# Side-chain swaps in a nanobody against a DUF305 protein

The target is a DUF305 domain-containing protein from Cytophagales.

Target sequence: MKRNSFLAAGLLSLFLSVSALAQTTTSAASPLVIPLQQAASKLKSVQVTGDPDYDYVFRMRLLGQGALEMAKVEALQGTDPATKQKAQAFVEAKQKELADLEALQRQMRPSRPNQAYVQQQSRQVEAIVLKMQPDGVAAKLTGKLDDDFSTLLTEYNRDASDLSKAYLSFGTNASVKAVAQKMVAN

Starting nanobody, numbered sequentially rather than by an antibody scheme: QVQLQESGGGLVQAGGSLRLSCAASERISSLYAMGWFRQGPGKEREFAAAISWSDGSTYYADSVKGRFTISRDNDKNTVYLQMNSLKPDDTAVYYCAADNFSLLLSDFKKVFADYWGQGTQVTVSS

Folding the sequences together gives this model.
């Protein structure tokens, strides 16, 4: 039953088939939340170096890519013109931001792991992962795409700010710190 | 729901070649990349190779570069790994992986992919 690609005995937990338990699962999630959930899963699983500057950039790229994909869904499938325009503006801004973060990451060679940063950033990642479980923010969504976009964008901005605040206590790269300061300022 | 199925593993003498295949059971929406990881006896799973689904660009681990070639057939939802000049250190279970989250191809080695196969054994004898 199962998990990923495995038919573990664990079929179970869930439901329904039962077998459905079942299992099921559920691809019933809102198309807006799916990319954020994928980002959270990758934030938890990513092999990081422990270097605050390098790892912050990589995590912001993961989180931001999820938000970018979420905003594309709203821009394409939303119904309120003002909300769709906001989503499209977000797509354009985020694409440039992600390209800038990618360029920064390519220029860096991680060299100085910092265990205190690893522990503190892990707490922020765990909070994001918990929020993105099916009984977290997804359970509060209404099914009205425009409203759900606004809710999820607020959650993304909070997560981006939280990761950035945690980084700024440890960061040493001026360009990366400037990015983080911008994320905190809103 | 998507299942990845590897094939082509087996026993081969050092210096020999094998070709692995991995087919997805159905088309994966927004597929970004597919690749191969391997786990040798007593070792942790390590990245071997990845290929972009959109433009066919490739990325290899240093340990296999020049000896292994990854390729794809988009119409068949299949990725291939041609393994030449095999060494005993290449003995491992080889896992196919696929991901539909858009990242740099080089990041594929650093994240847990969305889909995994059950693995195929490759054994290289001295």
């Amino acid at each position: 039953m199962k998990r990923n690609s495995f038919l573990a005995a664990g079929l179970l937990s869930l439901f329904l088939s039962v077998s459905a338990l079942a299992q099921t699962t559920t691809s019933a999630a809102s198309p807006l939340v799916i990319p954020l959930q994928q980002a959270a899963s990758k934030l938890k699983s990513v092999q990081v170096t422990g270097d605050p500057d390098y790892d912050y950039v990589f995590r912001m790229r993961l989180l931001g890519q999820g938000a970018l994909e979420m905003a594309k869904v709203e821009a394409l499938q939303g119904t309120d013109p003002a909300t769709k325009q906001k989503a499209q503006a977000f797509v354009e801004a985020k694409q440039k931001e992600l390209a800038d973060l990618e360029a920064l990451q390519r220029q860096m060679r991680p060299s100085r792991p910092n265990q205190a940063y690893v522990q503190q950033q892990s707490r922020q990642v765990e909070a994001i992962v918990l929020k993105m479980q099916p009984d977290g923010v997804a359970a509060k969504l209404t099914g009205k795409l425009d409203d759900d976009f606004s809710t999820l964008l607020t959650e993304y901005n909070r997560d981006a700010s939280d990761l950035s605040k945690a980084y700024l206590s440890f960061g040493t790269n001026a360009s990366v710190k400037a990015v983080a300061q911008k994320m905190v300022a809103n | 729901q998507v299942q990845l199925q590897e094939s082509g593993g087996g026993l081969v003498q050092a210096g020999g070649s094998l070709r692995l295949s991995c087919a997805a059971s159905e088309r994966i929406s927004s597929l970004y990349a597919m690749g191969w990881f391997r786990q040798g006896p007593g070792k942790e799973r390590e990245f071997a190779a990845a290929i972009s689904w959109s433009d066919g660009s490739t990325y290899y681990a240093d340990s296999v570069k020049g000896r292994f070639t990854i390729s794809r057939d988009n119409d068949k939802n299949t990725v291939y790994l041609q393994m030449n000049s095999l060494k005993p250190d290449d003995t491992a279970v080889y896992y196919c992986a696929a991901d539909n989250f858009s990242l740099l191809l080089s990041d594929f080695k650093k994240v847990f992919a969305d889909y995994w196969g059950q693995g195929t054994q490759v054994t290289v004898s001295s």

All structures and outcomes here are computed predictions, untested by experiment.

## F101I and S102V

Do two branched side chains suit the nanobody's CDR3 loop? They bring a large predicted loss against the starting design, our template. Its Phe101 nestles among target Gln38, Ala39, Lys42, Leu62, Gln65 and Gly66, with Ser102 against Gln65. The variant has no reliable pose, and either swap could be responsible.

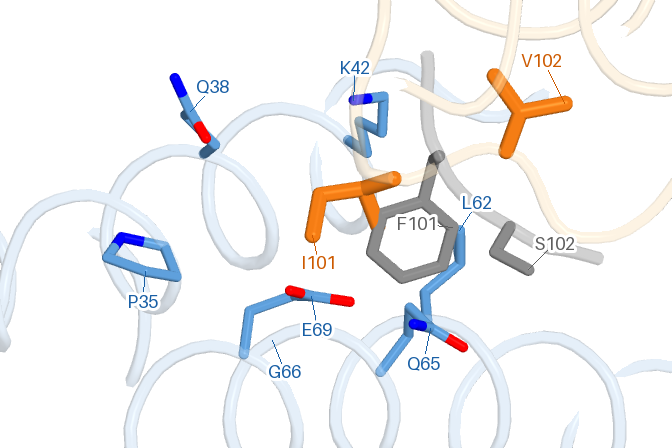
F101I and S102V near target Gln38, Lys42 and Gln65, with old side chains gray, new ones orange and target residues blue. Dashes in these pictures mark polar contacts in a single prediction; only those that persist from model to model count as bonds in the text.

## F101V and L103V

What about valine at both positions? The modelled interaction gets much weaker. Trimming Phe101 and Leu103 removes nonpolar surface that meets target Leu62, perhaps explaining why no convincing complex forms.

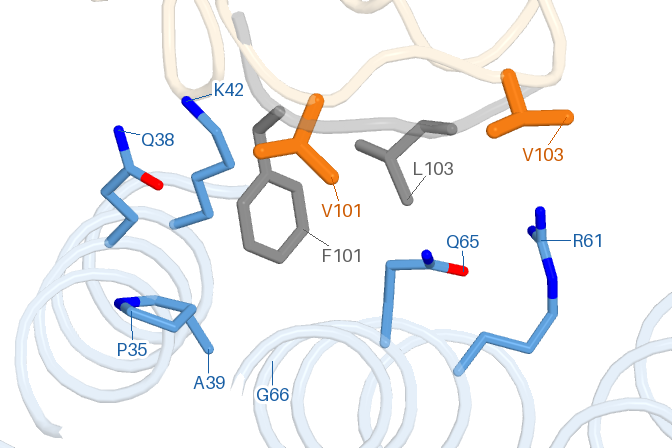
F101V and L103V on the earlier pose, near target Lys42, Arg61 and Gln65.

## L104W

Is tryptophan useful at 104? The result is a predicted loss. The template's Leu104 lies against target Arg61 and Glu102. A rigid double ring may fit poorly there, though the variant's placement is too uncertain to tell.

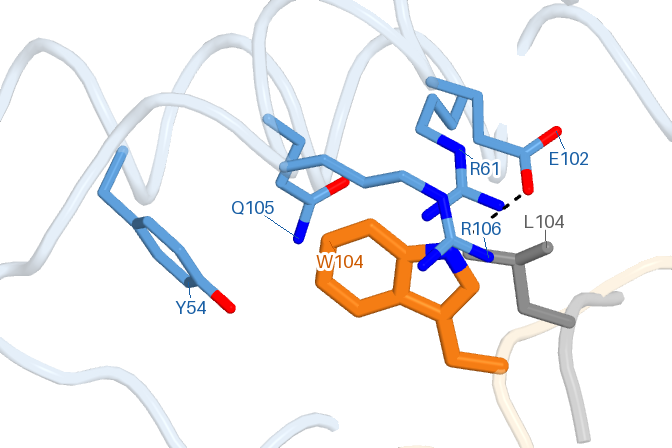
L104W near target Arg61 and Glu102.

## D107S

Can serine stand in for aspartate? Predicted binding falls sharply. Binder Asp107 rests on target Phe58 and forms a salt bridge with Arg61. Neutral serine cannot supply that charge pairing, a plausible reason the pose becomes unreliable.

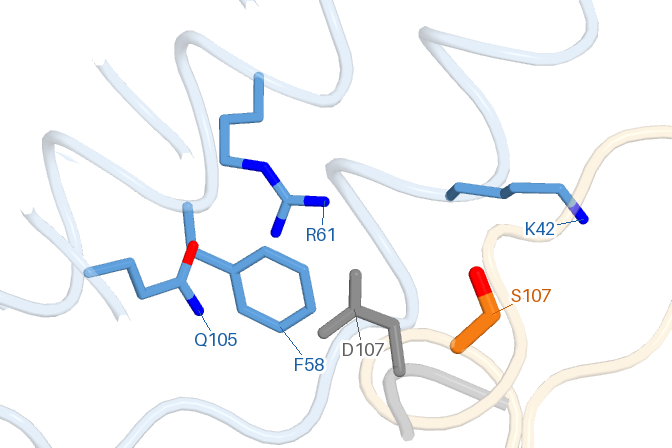
D107S on the earlier pose, near target Phe58 and Arg61.

## L103S

How does a small polar residue fare at 103? The modelled interaction weakens. Binder Leu103 covers target Leu62, and serine probably gives up that hydrophobic contact. No clear pose emerges.

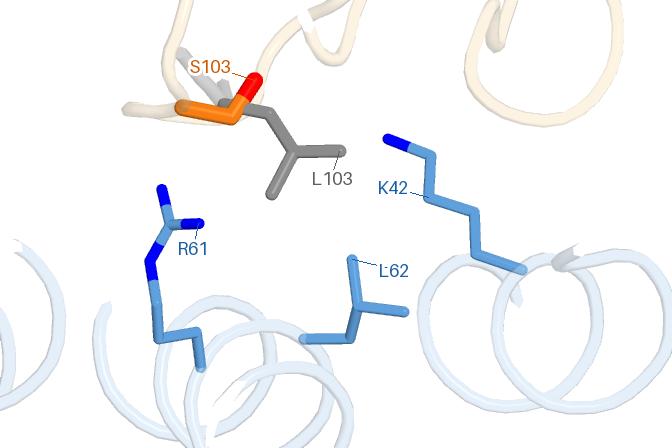
L103S near target Arg61 and Leu62.

## V111A

What happens when valine shrinks to alanine? There is a predicted loss. Binder Val111 leans on target Val46, which a lone methyl group may struggle to reach. The variant's position is uncertain.

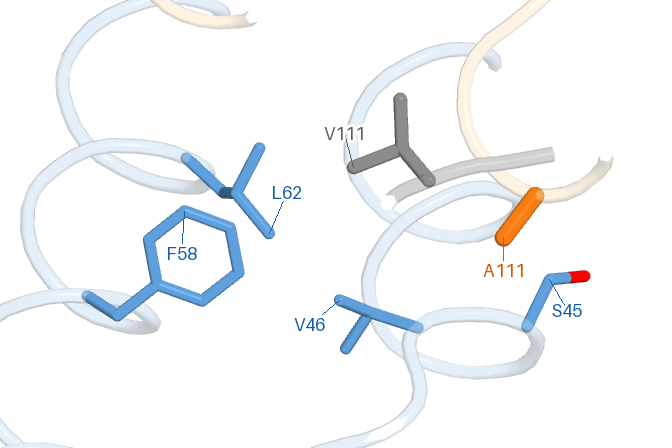
V111A near target Val46 and Phe58.

## S102R and D114K

What do two positive side chains do? They give a predicted gain, and this variant becomes the template. Binder Arg102 keeps serine's contact with target Gln65 but approaches the like-charged Lys72. At binder position 114, the salt bridge to target Lys42 disappears, leaving lysine grazing Gln38 and Lys42. The pose shifts, loosening binder Leu103 from Leu62. These contacts don't explain the gain, and neither swap can be credited alone.

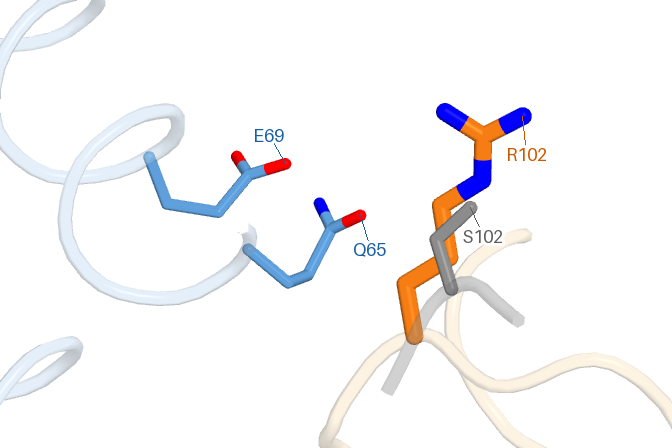
S102R near target Gln65 and Glu69.

## F101L

Can leucine replace the aromatic ring? The modelled interaction gets weaker. Phe101 sits against target Gln38, Ala39, Lys42 and Gln65, whereas Leu101 meets Arg123, Gln124 and Ala127 in a different pose. Hydrophobicity alone seems insufficient to hold the original site.

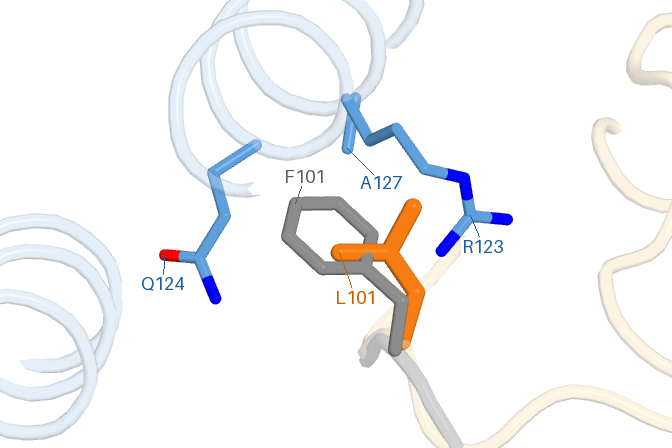
F101L near target Arg123, Gln124 and Ala127, with the old binder laid onto the new pose.

## F101S

And serine in the same place? The predicted loss is large, with no dependable pose. Like the leucine result, this suggests that the broad, flat ring of binder Phe101 anchors the loop against the target's helices.

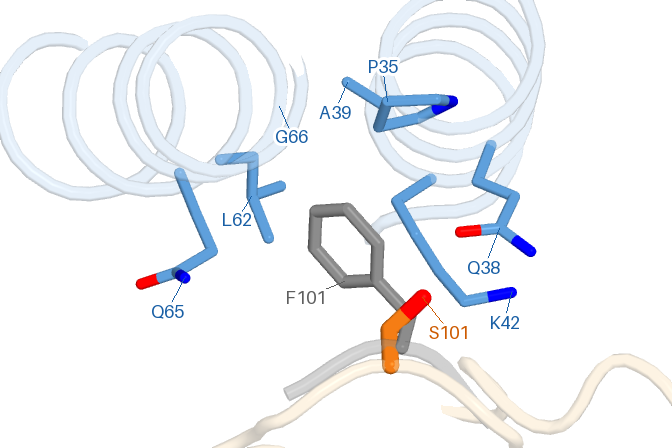
F101S on the earlier pose, near target Gln38, Lys42 and Gln65.

## D107L

Would a hydrophobic residue suit 107? The modelled interaction becomes far weaker. Leucine might cover target Phe58, but it cannot pair with Arg61, and the nanobody finds no settled position. Both replacements for Asp107 lack its carboxylate, so that group probably matters.

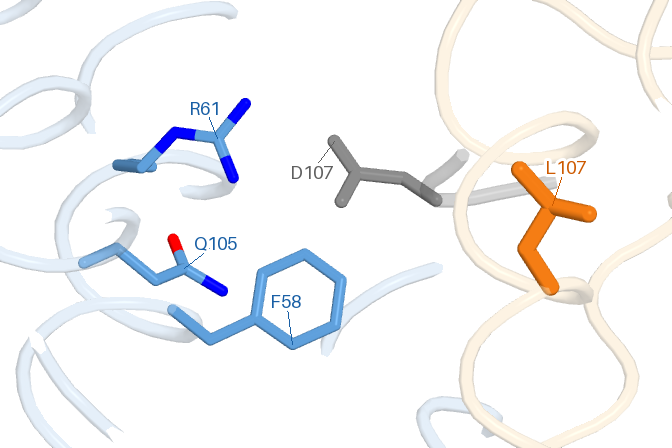
D107L on the earlier pose, near target Phe58 and Arg61.

## D99Y and L103F

How about adding two aromatic rings? A large predicted loss follows. Tyrosine removes binder Asp99's salt bridge to target Lys42, while phenylalanine enlarges a residue that only brushes Leu62. Without a credible pose, lost charge and crowding both remain possible causes.

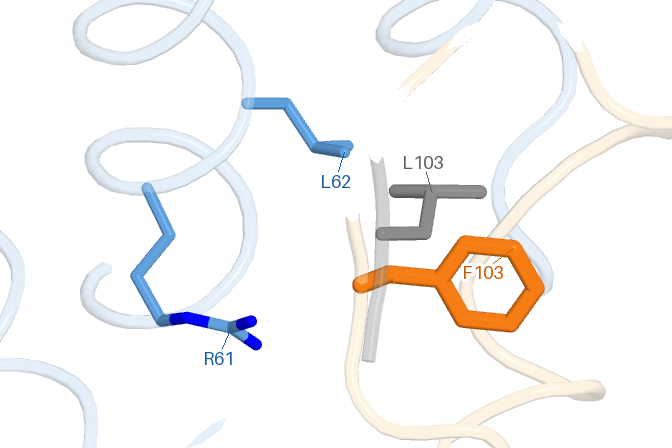
L103F on the earlier pose, near target Arg61 and Leu62.

## F101T and V111I

What if 101 shrinks while 111 grows? Predicted binding drops steeply, and the pose is unresolved. Binder Val111 contacts target Lys42 and Val46, but losing the Phe101 ring could be explanation enough, so we learn little about isoleucine.

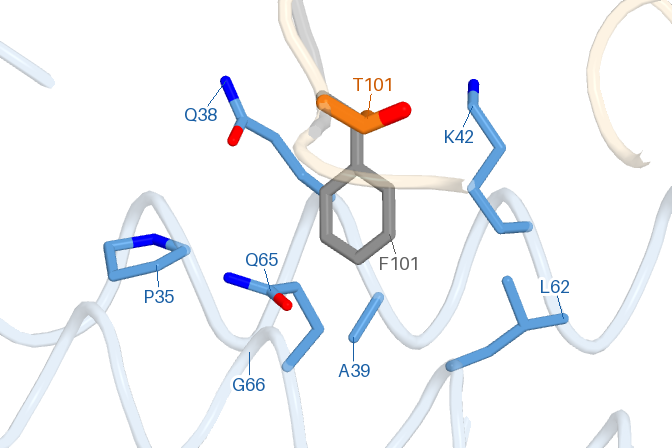
F101T on the earlier pose, near target Gln38, Lys42 and Gln65.

## N100G and F112Y

Do glycine and tyrosine work here? Together they make the modelled interaction much weaker, leaving no trustworthy pose. Binder Asn100 hydrogen-bonds to target Gln38, while Phe112 touches Asn4 and bonds through its backbone to Lys42 and Ser45. Glycine may loosen the loop, or the added hydroxyl may fit badly.

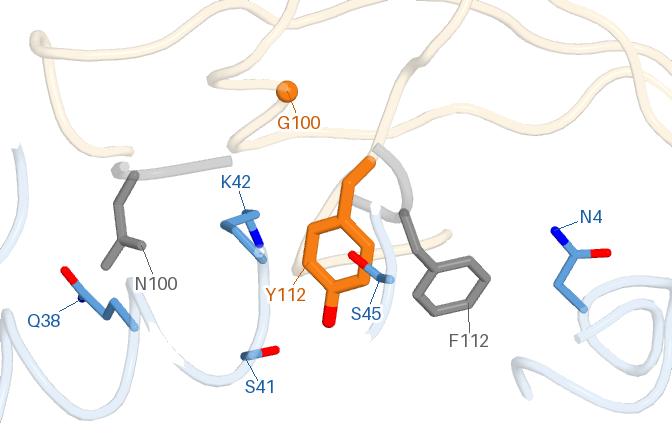
N100G and F112Y on the earlier pose, near target Gln38, Lys42 and Ser45.

## K110R

Does it matter which positive residue sits at 110? Arginine delivers a large predicted gain and joins the template. It keeps lysine's backbone-to-backbone hydrogen bond with target Gln47 and its contact with Phe58. It also adds a hydrogen bond to the Gln47 backbone and settles against Gln47 and Thr49.

With charge unchanged, the benefit likely comes from arginine's broad guanidinium group, whose hydrogen-bond donors suit the exposed backbone of a target loop. The pose shifts, costing binder Phe112 its bond to Ser45.

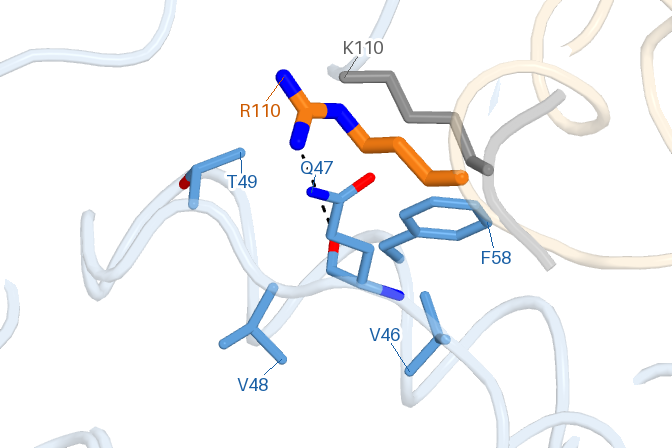
K110R near target Gln47, Thr49 and Phe58.

## L103I and R110T

What comes of isoleucine at 103 and threonine at 110? The outcome is a large predicted loss, without a reliable complex. Binder Leu103 only skims target Lys42 and Leu62. Threonine is probably too short to reproduce Arg110's contacts around Gln47 and Thr49, though isoleucine may contribute too.

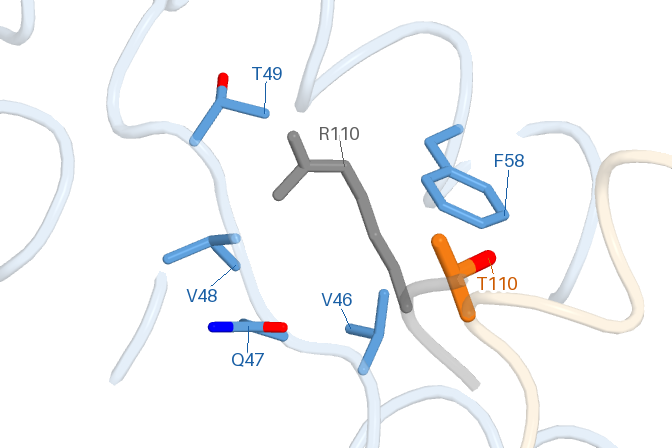
R110T on the earlier pose, near target Gln47, Thr49 and Phe58.

## N100T and S106R

How do threonine at 100 and arginine at 106 fare? The modelled interaction gets stronger, and both enter the template. Binder Asn100 was just grazing target Gln38, and threonine has no lasting contact. Ser106 had none either, but binder Arg106 hydrogen-bonds to target Tyr54 and the backbones of Gln105 and Met108. It also lies against Arg109 despite their like charges.

Elsewhere, binder Arg102 trades its packing on target Gln65 for backbone hydrogen bonds to Gln65 and the similarly charged Arg61. Binder Phe101 loses contact with Gly66, and Leu104 with Arg61. Arginine's long reach at 106 is a plausible source of the gain, but neither swap is tested alone.

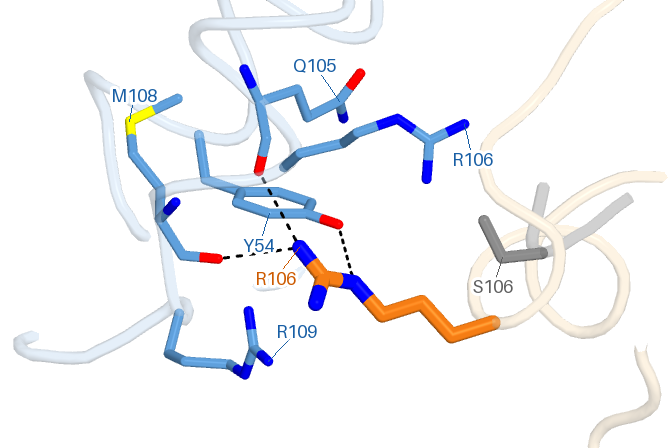
S106R near target Tyr54, Gln105, Met108 and Arg109.

## F101S and R102E

What does serine at 101 do alongside a charge reversal? Predicted binding weakens greatly, with no clear pose. Binder Arg102 now forms a salt bridge with target Glu102, which glutamate would repel. However, F101S alone already causes a large predicted loss, so the reversal's effect is unknown.

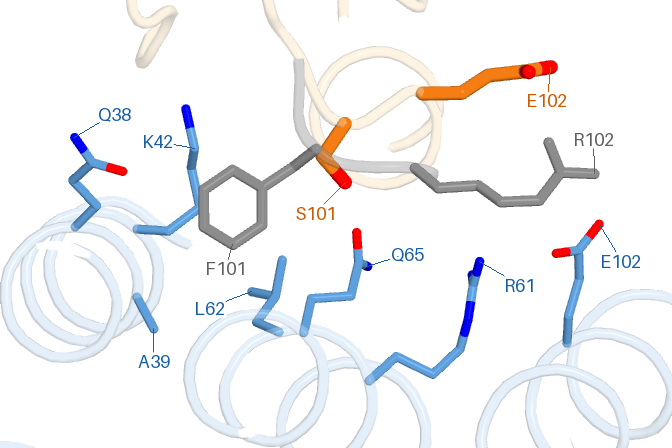
F101S and R102E on the earlier pose, near target Lys42, Gln65 and Glu102.

## D99Y and V111D

What if one aspartate leaves and another arrives? The modelled interaction is far weaker, and the placement uncertain. Tyrosine again removes the salt bridge to target Lys42, while aspartate puts charge where binder Val111 rests against Lys42 and Phe58. Either could be costly.

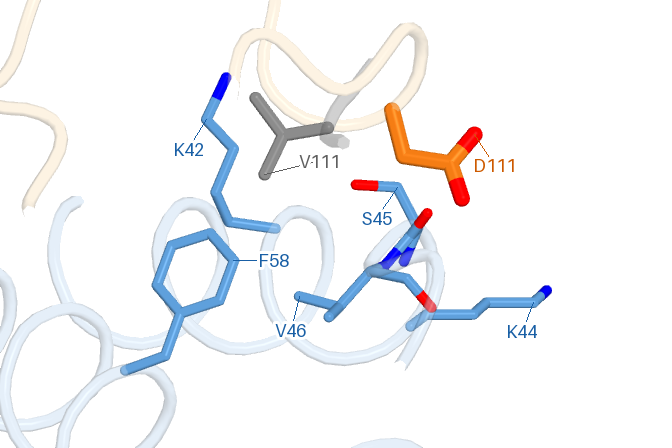
V111D on the earlier pose, near target Lys42 and Phe58.

## The resulting design

The best design carries N100T, S102R, S106R, K110R and D114K. Its interface is confidently modelled and shows a large predicted gain over the start.

Final sequence: QVQLQESGGGLVQAGGSLRLSCAASERISSLYAMGWFRQGPGKEREFAAAISWSDGSTYYADSVKGRFTISRDNDKNTVYLQMNSLKPDDTAVYYCAADTFRLLLRDFKRVFAKYWGQGTQVTVSS

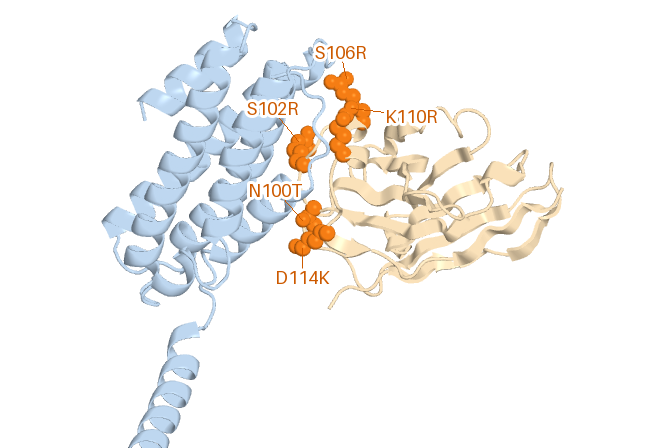
The final complex, with the target pale blue, the binder pale orange and changed side chains as orange spheres.

## What this target wants

The predictions favor a CDR3 that combines an aromatic anchor with long hydrogen-bonding side chains. The clearest preferences are binder Phe101 against the helical patch around target Gln38, Lys42, Leu62 and Gln65, and Arg110 along the Gln47 loop. Binder Asp107 is also favored, first pairing with target Arg61 and finally hydrogen-bonding to Tyr54 and Gln105.

Medium-sized hydrophobic residues suit binder positions 103, 104 and 111. Leu103 and Val111 end up against target Phe58, and Leu104 against target Gln105 and Arg106. Binder Phe112 contributes backbone bonds to target Lys42 and Ser45.

Evidence from paired swaps more tentatively supports binder Asp99 opposite target Lys42, Arg102 opposite Glu102, and Arg106 reaching toward Tyr54 and nearby backbone.

The predictions argue against removing the ring at binder position 101 or the carboxylate at 107, shrinking 103 to serine or 111 to alanine, and enlarging 104 to tryptophan.